The target is a DinB family protein from Paenibacillaceae. The site is a helical surface that mixes nonpolar side chains with glutamates and glutamines, and the binder is a 118-residue nanobody. All structures and outcomes here are computed, with no experiment behind them.

Target sequence: MSEVKTIIDTFRSITTWSNQFNTLDDTAWFKPIEEGKASTAEIISHLMNWDQYLITYGIPAVQRGEGIVFPDFDPYNAIAYSYAKSGVSKSQLLVEFNATRLELCELLHEMGEETLRKPITANGDELCPHTGTPFSILSIIQDFIHHDTHHKNQIEEVLQTIVVHNSPV

Starting binder: QVQLQESGGGLVQPGGSLRLSCAASGSTISNYIVGWYRQVPGKERELVATIFTRGGTYFADSARGRFTISRGNAKNTVYLQMNNLKPEDTAVYYCWSFKNGPGRSSTWGQGTQVTVSS

This is the structural model for those sequences.
Amino acid sequence: MSEVKTIIDTFRSITTWSNQFNTLDDTAWFKPIEEGKASTAEIISHLMNWDQYLITYGIPAVQRGEGIVFPDFDPYNAIAYSYAKSGVSKSQLLVEFNATRLELCELLHEMGEETLRKPITANGDELCPHTGTPFSILSIIQDFIHHDTHHKNQIEEVLQTIVVHNSPV
Amino acid sequence: QVQLQESGGGLVQPGGSLRLSCAASGSTISNYIVGWYRQVPGKERELVATIFTRGGTYFADSARGRFTISRGNAKNTVYLQMNNLKPEDTAVYYCWSFKNGPGRSSTWGQGTQVTVSS
Repeated sequence: MSEVKTIIDTFRSITTWSNQFNTLDDTAWFKPIEEGKASTAEIISHLMNWDQYLITYGIPAVQRGEGIVFPDFDPYNAIAYSYAKSGVSKSQLLVEFNATRLELCELLHEMGEETLRKPITANGDELCPHTGTPFSILSIIQDFIHHDTHHKNQIEEVLQTIVVHNSPV
Repeated sequence: QVQLQESGGGLVQPGGSLRLSCAASGSTISNYIVGWYRQVPGKERELVATIFTRGGTYFADSARGRFTISRGNAKNTVYLQMNNLKPEDTAVYYCWSFKNGPGRSSTWGQGTQVTVSS
């Protein structure tokens, strides 16, 4: 199994993980991971919004021979948080997120390994400041996977806290 | 506003085939991601197959290799071809359309029953 296939499969796997929320009550769905922070609903919405950014702007720019330019994170995330609080149902948001992630995974698969590994710029930078290696679509997806894992841990921690406090034992 | 009408469900023996249709009105379905979901009573809806606006497809593990999804854009319709049907495929099948991006919208059809029984 190729490394690229493994990375794409890992990136897709959050859609299976998110299925657990179909039975989550609304109080838990909207509970912030920490006071003044995003809820599970807001986190799912902002993961979807960043996937949509890559589909709509990021990858098409690379296909034109350009780098990827990411907007400022806080204002961009605020759009996603607002959507999560707009009255969209949990089940609708989950279906929309899953469809968006699956679309991005299909697009990545269609691009092929050579294109995914090709050096690109990110916000004008050729090299990731943490690793000293060139950016590529593949390395950006690995960063998205790390970001997914970070938020999965936050969500699981807050949900575990609810289970412990509500346990009869 | 897009409206969806499923058809083509029915009773079939194990190993048989059915083709479901999702006919759209009120908008051009080729501009939408289209998914087929199914639901067994007492369980959650589950994704079966998706067709993206650029023509790529995705299948759940339970459907991969047995089902295909295609567009009939001249008829504003998406098809789910189901082959080698099994009793565990018995469910109500729903078509779902989604237009991602600005002005994001989605719509469900009313569903069509598929029953696989010997």

Numbering runs sequentially along each chain rather than by an antibody scheme. At the start, binder Ile33 in CDR1 and Phe52 and Tyr58 in CDR2 cover target Arg12, Leu102, Glu103 and Glu106. In CDR3, Trp96 and Phe98 lie over target Glu96 and Ala99, while the rest of the loop reaches target Met48, Gln52, Tyr83, Gln92 and Thr100. The binder's framework touches target Asn22 and Val95. Each variant is compared with the parent sequence, the best design so far.

## Variant 1

According to the prediction, Phe98Arg makes the binder much worse at holding the target. The parent's CDR3 phenylalanine rests against target Glu96 and Ala99, and with arginine the binder cannot be placed reliably. Despite the nearby glutamate, this spot seems to suit nonpolar packing better than a charge.

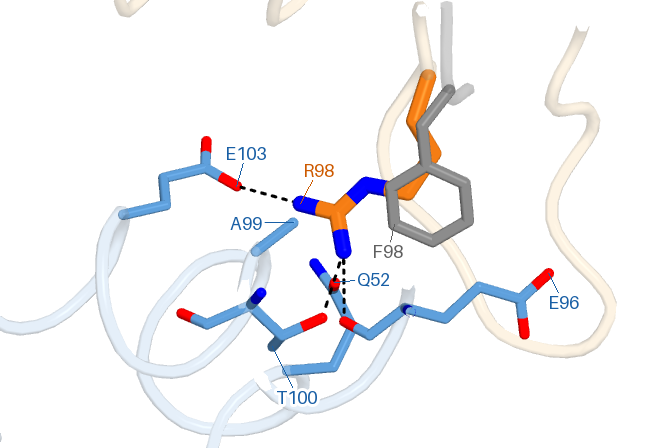
Phe98Arg near target Glu96 and Ala99, with the old side chain in gray, the new one in orange and target residues in blue. Here and below, any dashes link polar atoms that lie close in one sampled model; the description keeps to bonds found in a majority of the models.

## Variant 2

The changes are Gly56Thr+Tyr58Val+Gly101Thr+Ser106Gly. Predicted verdict: a greatly impaired binder. Binder Thr56 hydrogen-bonds to target Glu110, Thr101 makes a backbone hydrogen bond with target Gln52, and Gly106 does likewise with target Gln92 and Glu96. However, Val58 loses the tyrosine's packing against target Arg12 and Leu102, and binder Phe52 leaves target Glu106. The lost packing may outweigh the polar gains.

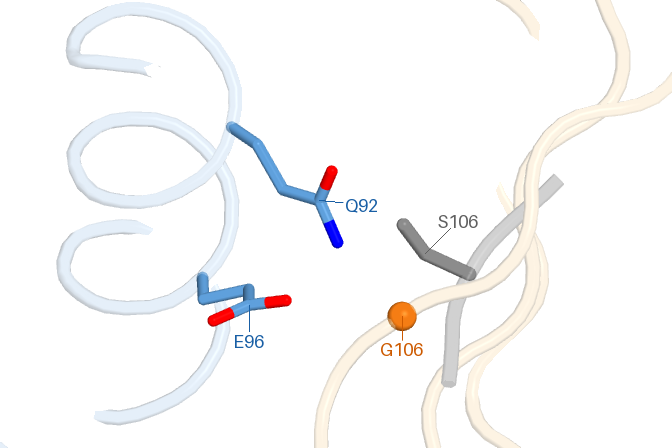
Ser106Gly beside target Gln92 and Glu96.

## Variant 3

The Tyr58Leu+Asn100Arg+Gly103Asp+Arg104Ile variant shows sharply reduced predicted binding. It replaces the side chains that meet target Arg12 and Leu102, Gln52 and Thr100, and Met48 and Tyr83. No dependable complex emerges, so the loss cannot be traced to one change.

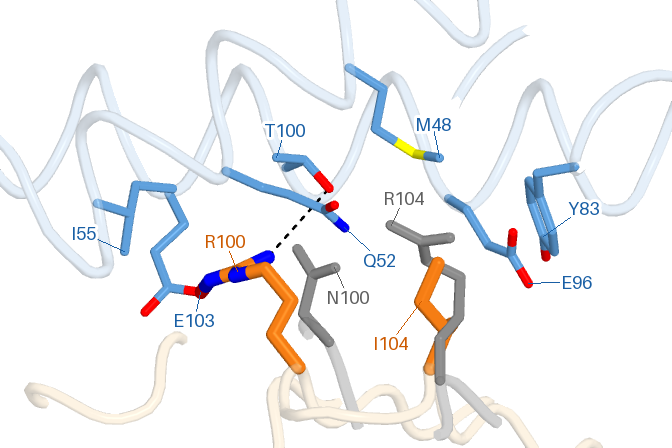
Asn100Arg+Arg104Ile among target Met48, Gln52, Tyr83 and Thr100.

## Variant 4

Ile33Leu+Thr57Val+Tyr58Ile+Ser106Arg is predicted to make the binder far worse at holding the target. In the parent, Ile33 leans on target Glu103 and the small Ser106 hydrogen-bonds to target Gln92. Crowding by arginine or loss of the binder's Tyr58 ring could matter, but the modelled placement is too uncertain to tell.

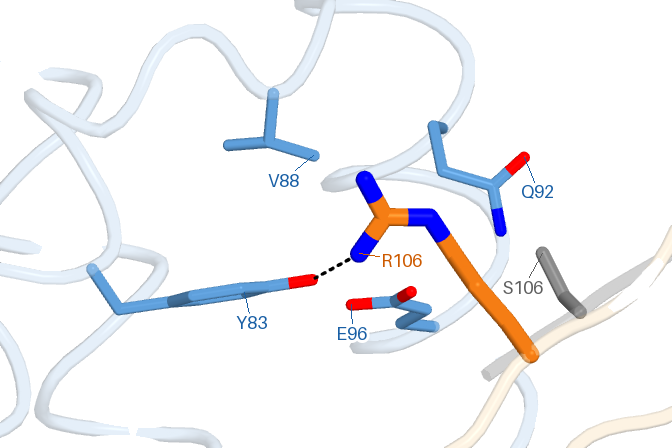
Ser106Arg with target Tyr83, Gln92 and Glu96.

## Variant 5

The single change is Arg104Tyr. Computed verdict: a severely impaired binder. The parent's CDR3 arginine lies against target Met48 and Tyr83, whereas the variant finds no convincing fit. Arginine's flexible stem and flat, charged tip suit methionine and aromatic neighbours, and a rigid, neutral ring apparently cannot substitute.

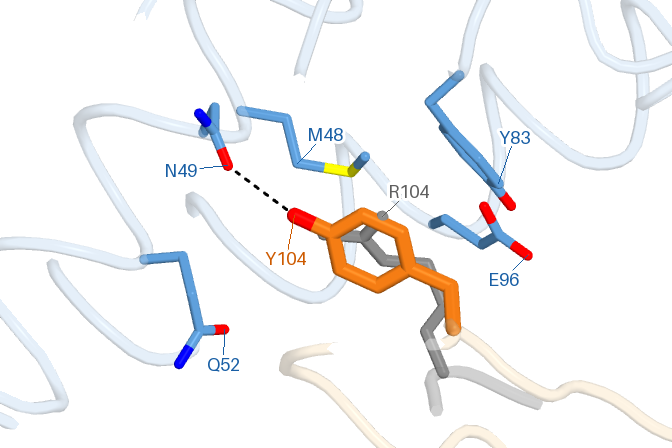
Arg104Tyr next to target Met48 and Tyr83.

## Variant 6

The Phe52Lys+Gly56Lys+Trp96Leu+Asn100Ser variant shows much weaker modelled binding. It removes the aromatic rings covering target Leu102 and the Val95 and Ala99 patch, and its own contacts are unresolved. Adding lysines near the target's glutamates does not appear to compensate.

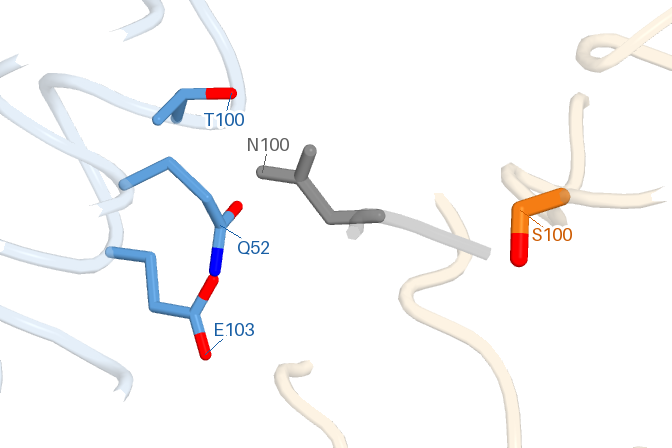
Asn100Ser laid onto the parent's pose, near target Gln52, Thr100 and Glu103.

## Variant 7

By the prediction, Tyr58Leu+Asn100Tyr+Pro102Arg+Gly103Asp leaves the binder far less able to hold the target. It removes the asparagine that hydrogen-bonds to target Gln52 and Thr100. Binder Pro102 and Gly103 have no lasting contacts, but proline and glycine often shape turns, so replacing them might distort CDR3. There is no trustworthy complex to check this against.

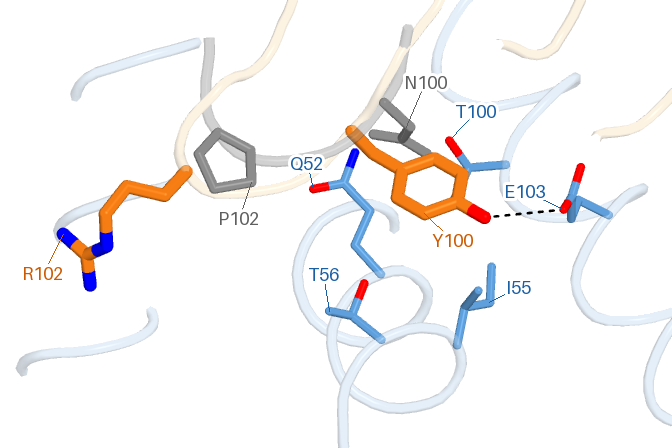
Asn100Tyr+Pro102Arg by target Gln52, Ile55, Thr56 and Thr100.

## Variant 8

This variant carries Arg54Lys+Gly56Thr+Tyr58Asn+Arg104Leu. Predicted verdict: a heavily impaired binder. The parent's Arg54 and Gly56 only graze the target, while its Tyr58 and Arg104 provide packing. The latter pair are the likelier causes, though the variant gives no clear interface to inspect.

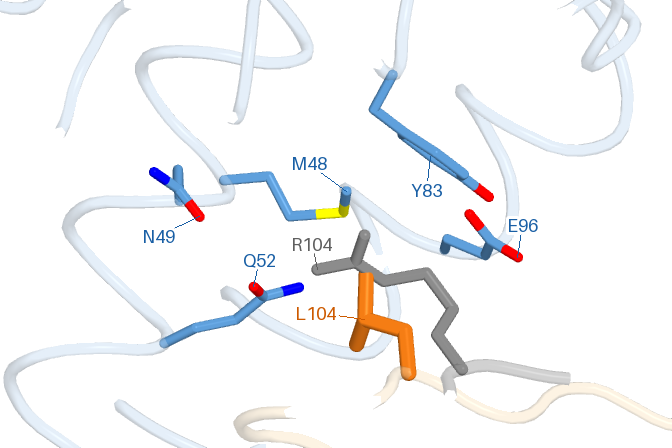
Arg104Leu near target Met48, Gln52 and Tyr83.

## Variant 9

The Tyr58Leu variant shows greatly reduced predicted binding. Leucine at this CDR2 position still touches target Leu102 but no longer reaches target Arg12. Elsewhere, binder Glu44 loses target Asn22, and binder Asn100 gains packing against target Thr100. Hydrophobicity alone seems insufficient here, perhaps because a ring offers the target's arginine a broad, flat face.

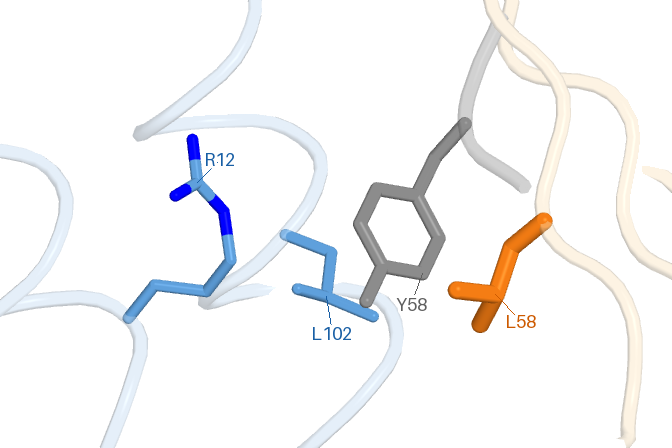
Tyr58Leu with target Arg12 and Leu102.

## Variant 10

According to the prediction, Arg54Val+Gly56Tyr+Phe98Asn+Asn100Thr makes the binder much worse at holding the target. A small polar amide replaces the ring over target Glu96 and Ala99, and a bulky tyrosine replaces the glycine near target Glu106 and Glu110. Either could be costly, but the binder's position is too poorly defined to say.

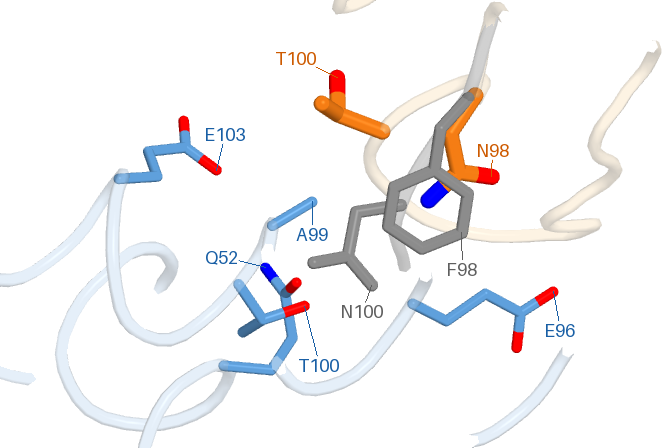
Phe98Asn+Asn100Thr superimposed on the parent's pose, with target Gln52, Glu96, Ala99 and Thr100.

## Variant 11

The changes are Ile33Phe+Phe52Trp+Gly56Ser+Arg104Gly. Modelled verdict: a greatly impaired binder. Side chains that share target Glu103 both grow, while the one lying on target Met48 and Tyr83 disappears. Crowding and lost packing are plausible explanations, although no credible bound arrangement is found.

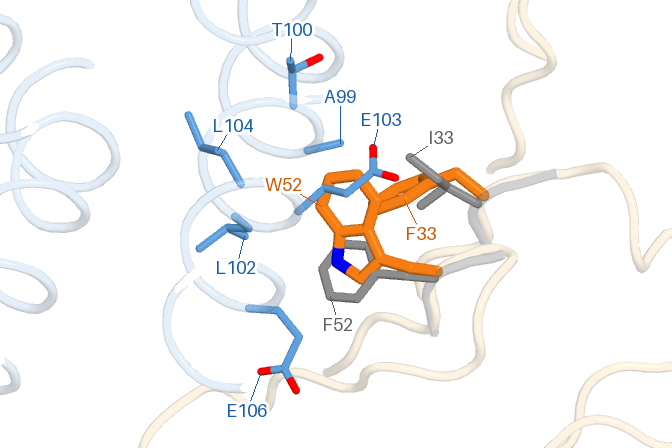
Ile33Phe+Phe52Trp laid onto the parent's pose, near target Leu102, Glu103 and Glu106.

## Variant 12

The Gly101Tyr variant shows improved predicted binding to the target. The CDR3 glycine only brushes target Gln52, whereas tyrosine packs against target Gln52 and Thr56 and hydrogen-bonds to target Tyr57. A ring with a polar tip probably suits this partly polar, little-used surface. This variant becomes the parent sequence.

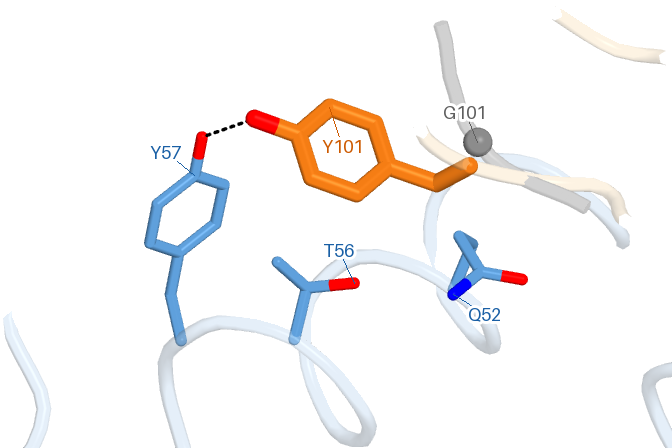
Gly101Tyr beside target Gln52, Thr56 and Tyr57.

## Variant 13

Arg54Leu+Gly56Lys+Tyr58Glu+Phe98Tyr is predicted to leave the binder far worse at holding the target. In the current parent, Arg54 forms a salt bridge with target Glu110, which leucine cannot make. The ring against target Arg12 and Leu102 also goes, and the one over target Ala99 gains a hydroxyl. The variant has no settled placement, and these effects cannot be separated.

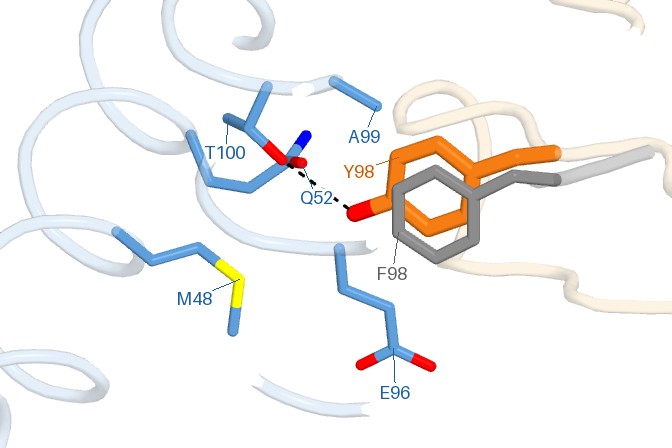
Phe98Tyr near target Glu96, Ala99 and Thr100.

## Variant 14

This variant carries Asn31Thr+Phe98Leu+Asn100Leu+Tyr101Gly. Predicted verdict: an improved binder. Binder Leu98 keeps the packing against target Glu96, though not Ala99. Binder Leu100 gives up hydrogen bonds to target Gln52 and Thr100, stays against Gln52 and reaches target Ile55, a natural partner for leucine. The restored Gly101 trades the tyrosine's contacts for a backbone hydrogen bond with target Gln52.

In CDR1, Thr31 makes no consistent contact, but the unchanged Thr53 in CDR2 now packs against and hydrogen-bonds to target Glu103. This suggests that the binder seats itself a little differently, and no single change can take the credit. The variant becomes the parent sequence.

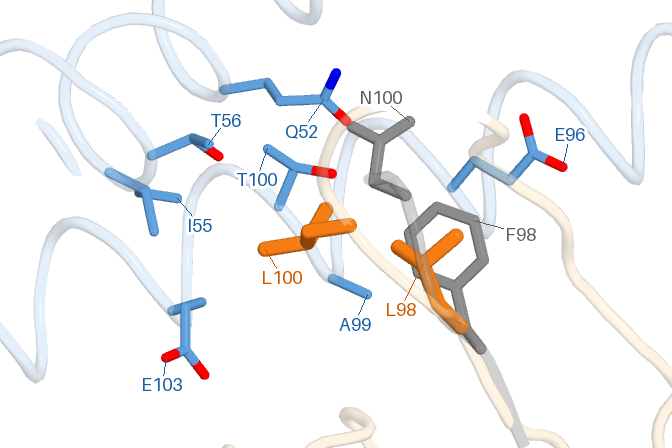
Phe98Leu+Asn100Leu among target Gln52, Ile55, Glu96 and Ala99.

## Variant 15

The Leu100Arg variant shows sharply reduced computed binding. Arginine hydrogen-bonds to target Gln52, lies against target Thr100 and forms a salt bridge with target Glu103, but leaves target Ile55. Binder Thr53 loses its packing and backbone hydrogen bond with that same glutamate, and binder Ile33 loses target Ala99. The salt bridge seems to come at the expense of more useful contacts.

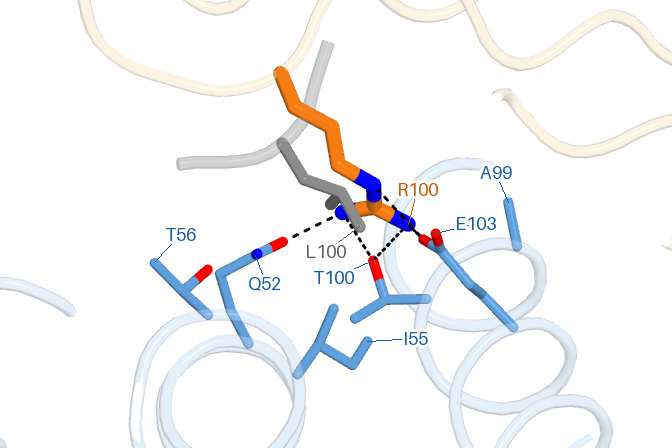
Leu100Arg with target Gln52, Ile55, Thr100 and Glu103.

## Variant 16

By the prediction, Thr53Tyr+Leu100His+Gly101Asn+Arg104Trp makes the binder much worse at holding the target. Bulkier residues replace those that meet target Glu103, Ile55, Gln52, Met48 and Tyr83. They may overfill the interface, but the modelled complex is too doubtful to show it.

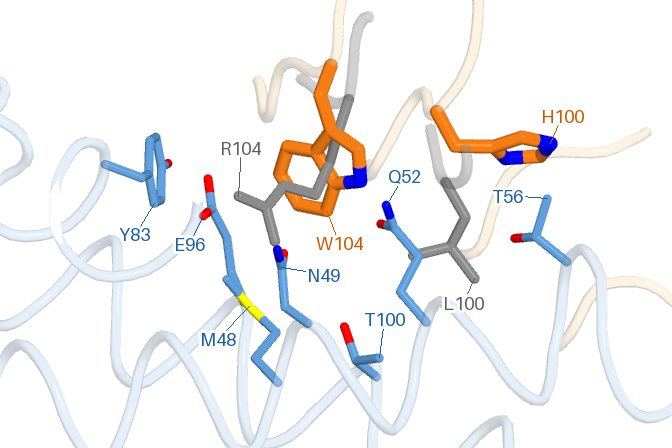
Leu100His+Arg104Trp superimposed on the parent's pose, by target Met48, Gln52 and Tyr83.

## Variant 17

The single change is Phe52Leu. Predicted verdict: an impaired binder. Leucine meets target Leu102, Glu103 and Glu106 as phenylalanine does, so the local contacts do not explain the loss. Binder Tyr58 even gains a hydrogen bond to target Arg12. Farther off, binder Leu98 and Ser106 stop packing against target Glu96, and binder Trp108 leaves target Val95. The ring may help set the angle of the whole binder.

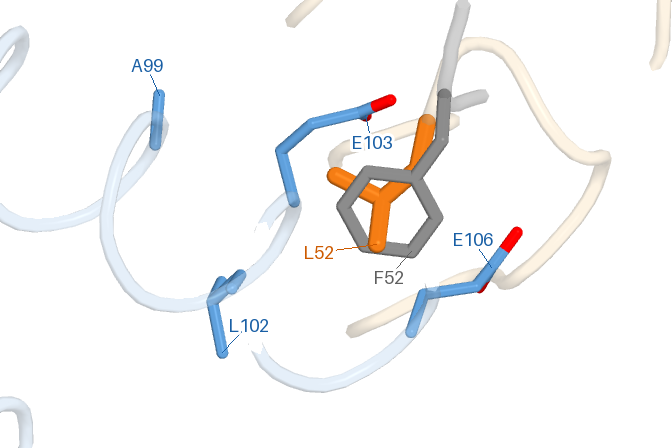
Phe52Leu beside target Leu102, Glu103 and Glu106.

## Variant 18

The Phe52Val+Leu100Ser+Arg104Pro+Ser106Tyr variant shows far weaker predicted binding. It shortens the side chains that reach target Leu102, Ile55 and Tyr83, and puts a large ring where serine hydrogen-bonds to target Gln92 and Glu96. Proline may also bend CDR3, but without a reliable structure the cause stays open.

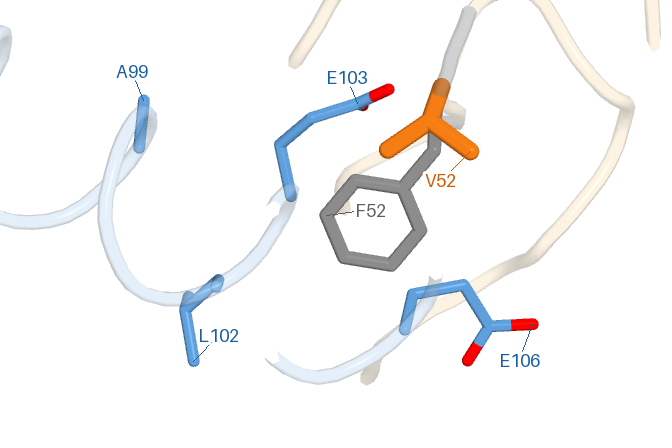
Phe52Val laid onto the parent's pose, near target Leu102, Glu103 and Glu106.

## Final design

The best design is variant 14, which has a confidently modelled interface and is predicted to bind far better than the start. Its net changes are Asn31Thr+Phe98Leu+Asn100Leu, since position 101 returns to glycine.

Final binder: QVQLQESGGGLVQPGGSLRLSCAASGSTISTYIVGWYRQVPGKERELVATIFTRGGTYFADSARGRFTISRGNAKNTVYLQMNNLKPEDTAVYYCWSLKLGPGRSSTWGQGTQVTVSS

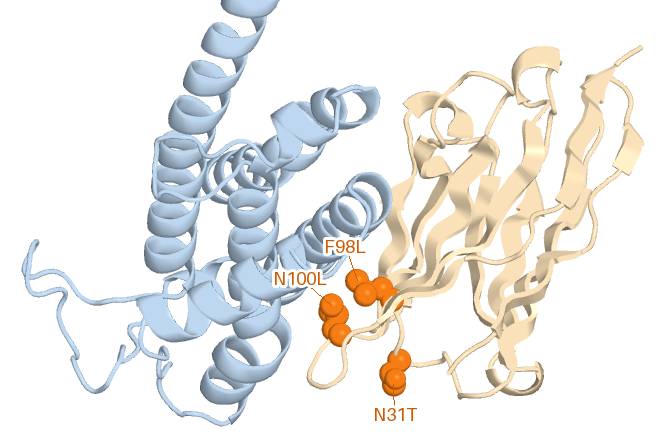
The final complex, with the target in pale blue, the binder in pale orange and side chains that differ from the start as orange spheres.

## What the target wants

The predictions favor broad packing along the helices, supported by small polar residues. In CDR2, they prefer aromatic Phe52 over target Leu102, Glu103 and Glu106, and Tyr58 against target Arg12 and Leu102. Leucine falls short at both positions. In CDR3, they favor keeping Arg104 against target Met48 and Tyr83, a nonpolar residue at 98 and, as part of a combination, leucine at 100 toward target Ile55. Binder position 101 can contribute through a tyrosine side chain or a glycine's backbone hydrogen bond.

Binder Trp96, Tyr37 and Trp108 gather around target Val95, and binder Ile33 covers target Ala99 and Glu103. The binder's small Thr53 hydrogen-bonds to target Glu103, and its Ser106 to target Gln92 and Glu96. These roles rest on modelled contacts, since none of these residues is changed alone.

The predictions disfavor shrinking the CDR2 rings, and they disfavor arginine at binder position 98 or 100 despite the nearby target glutamates. On this surface, a new hydrogen bond or salt bridge is not expected to help if it costs established packing.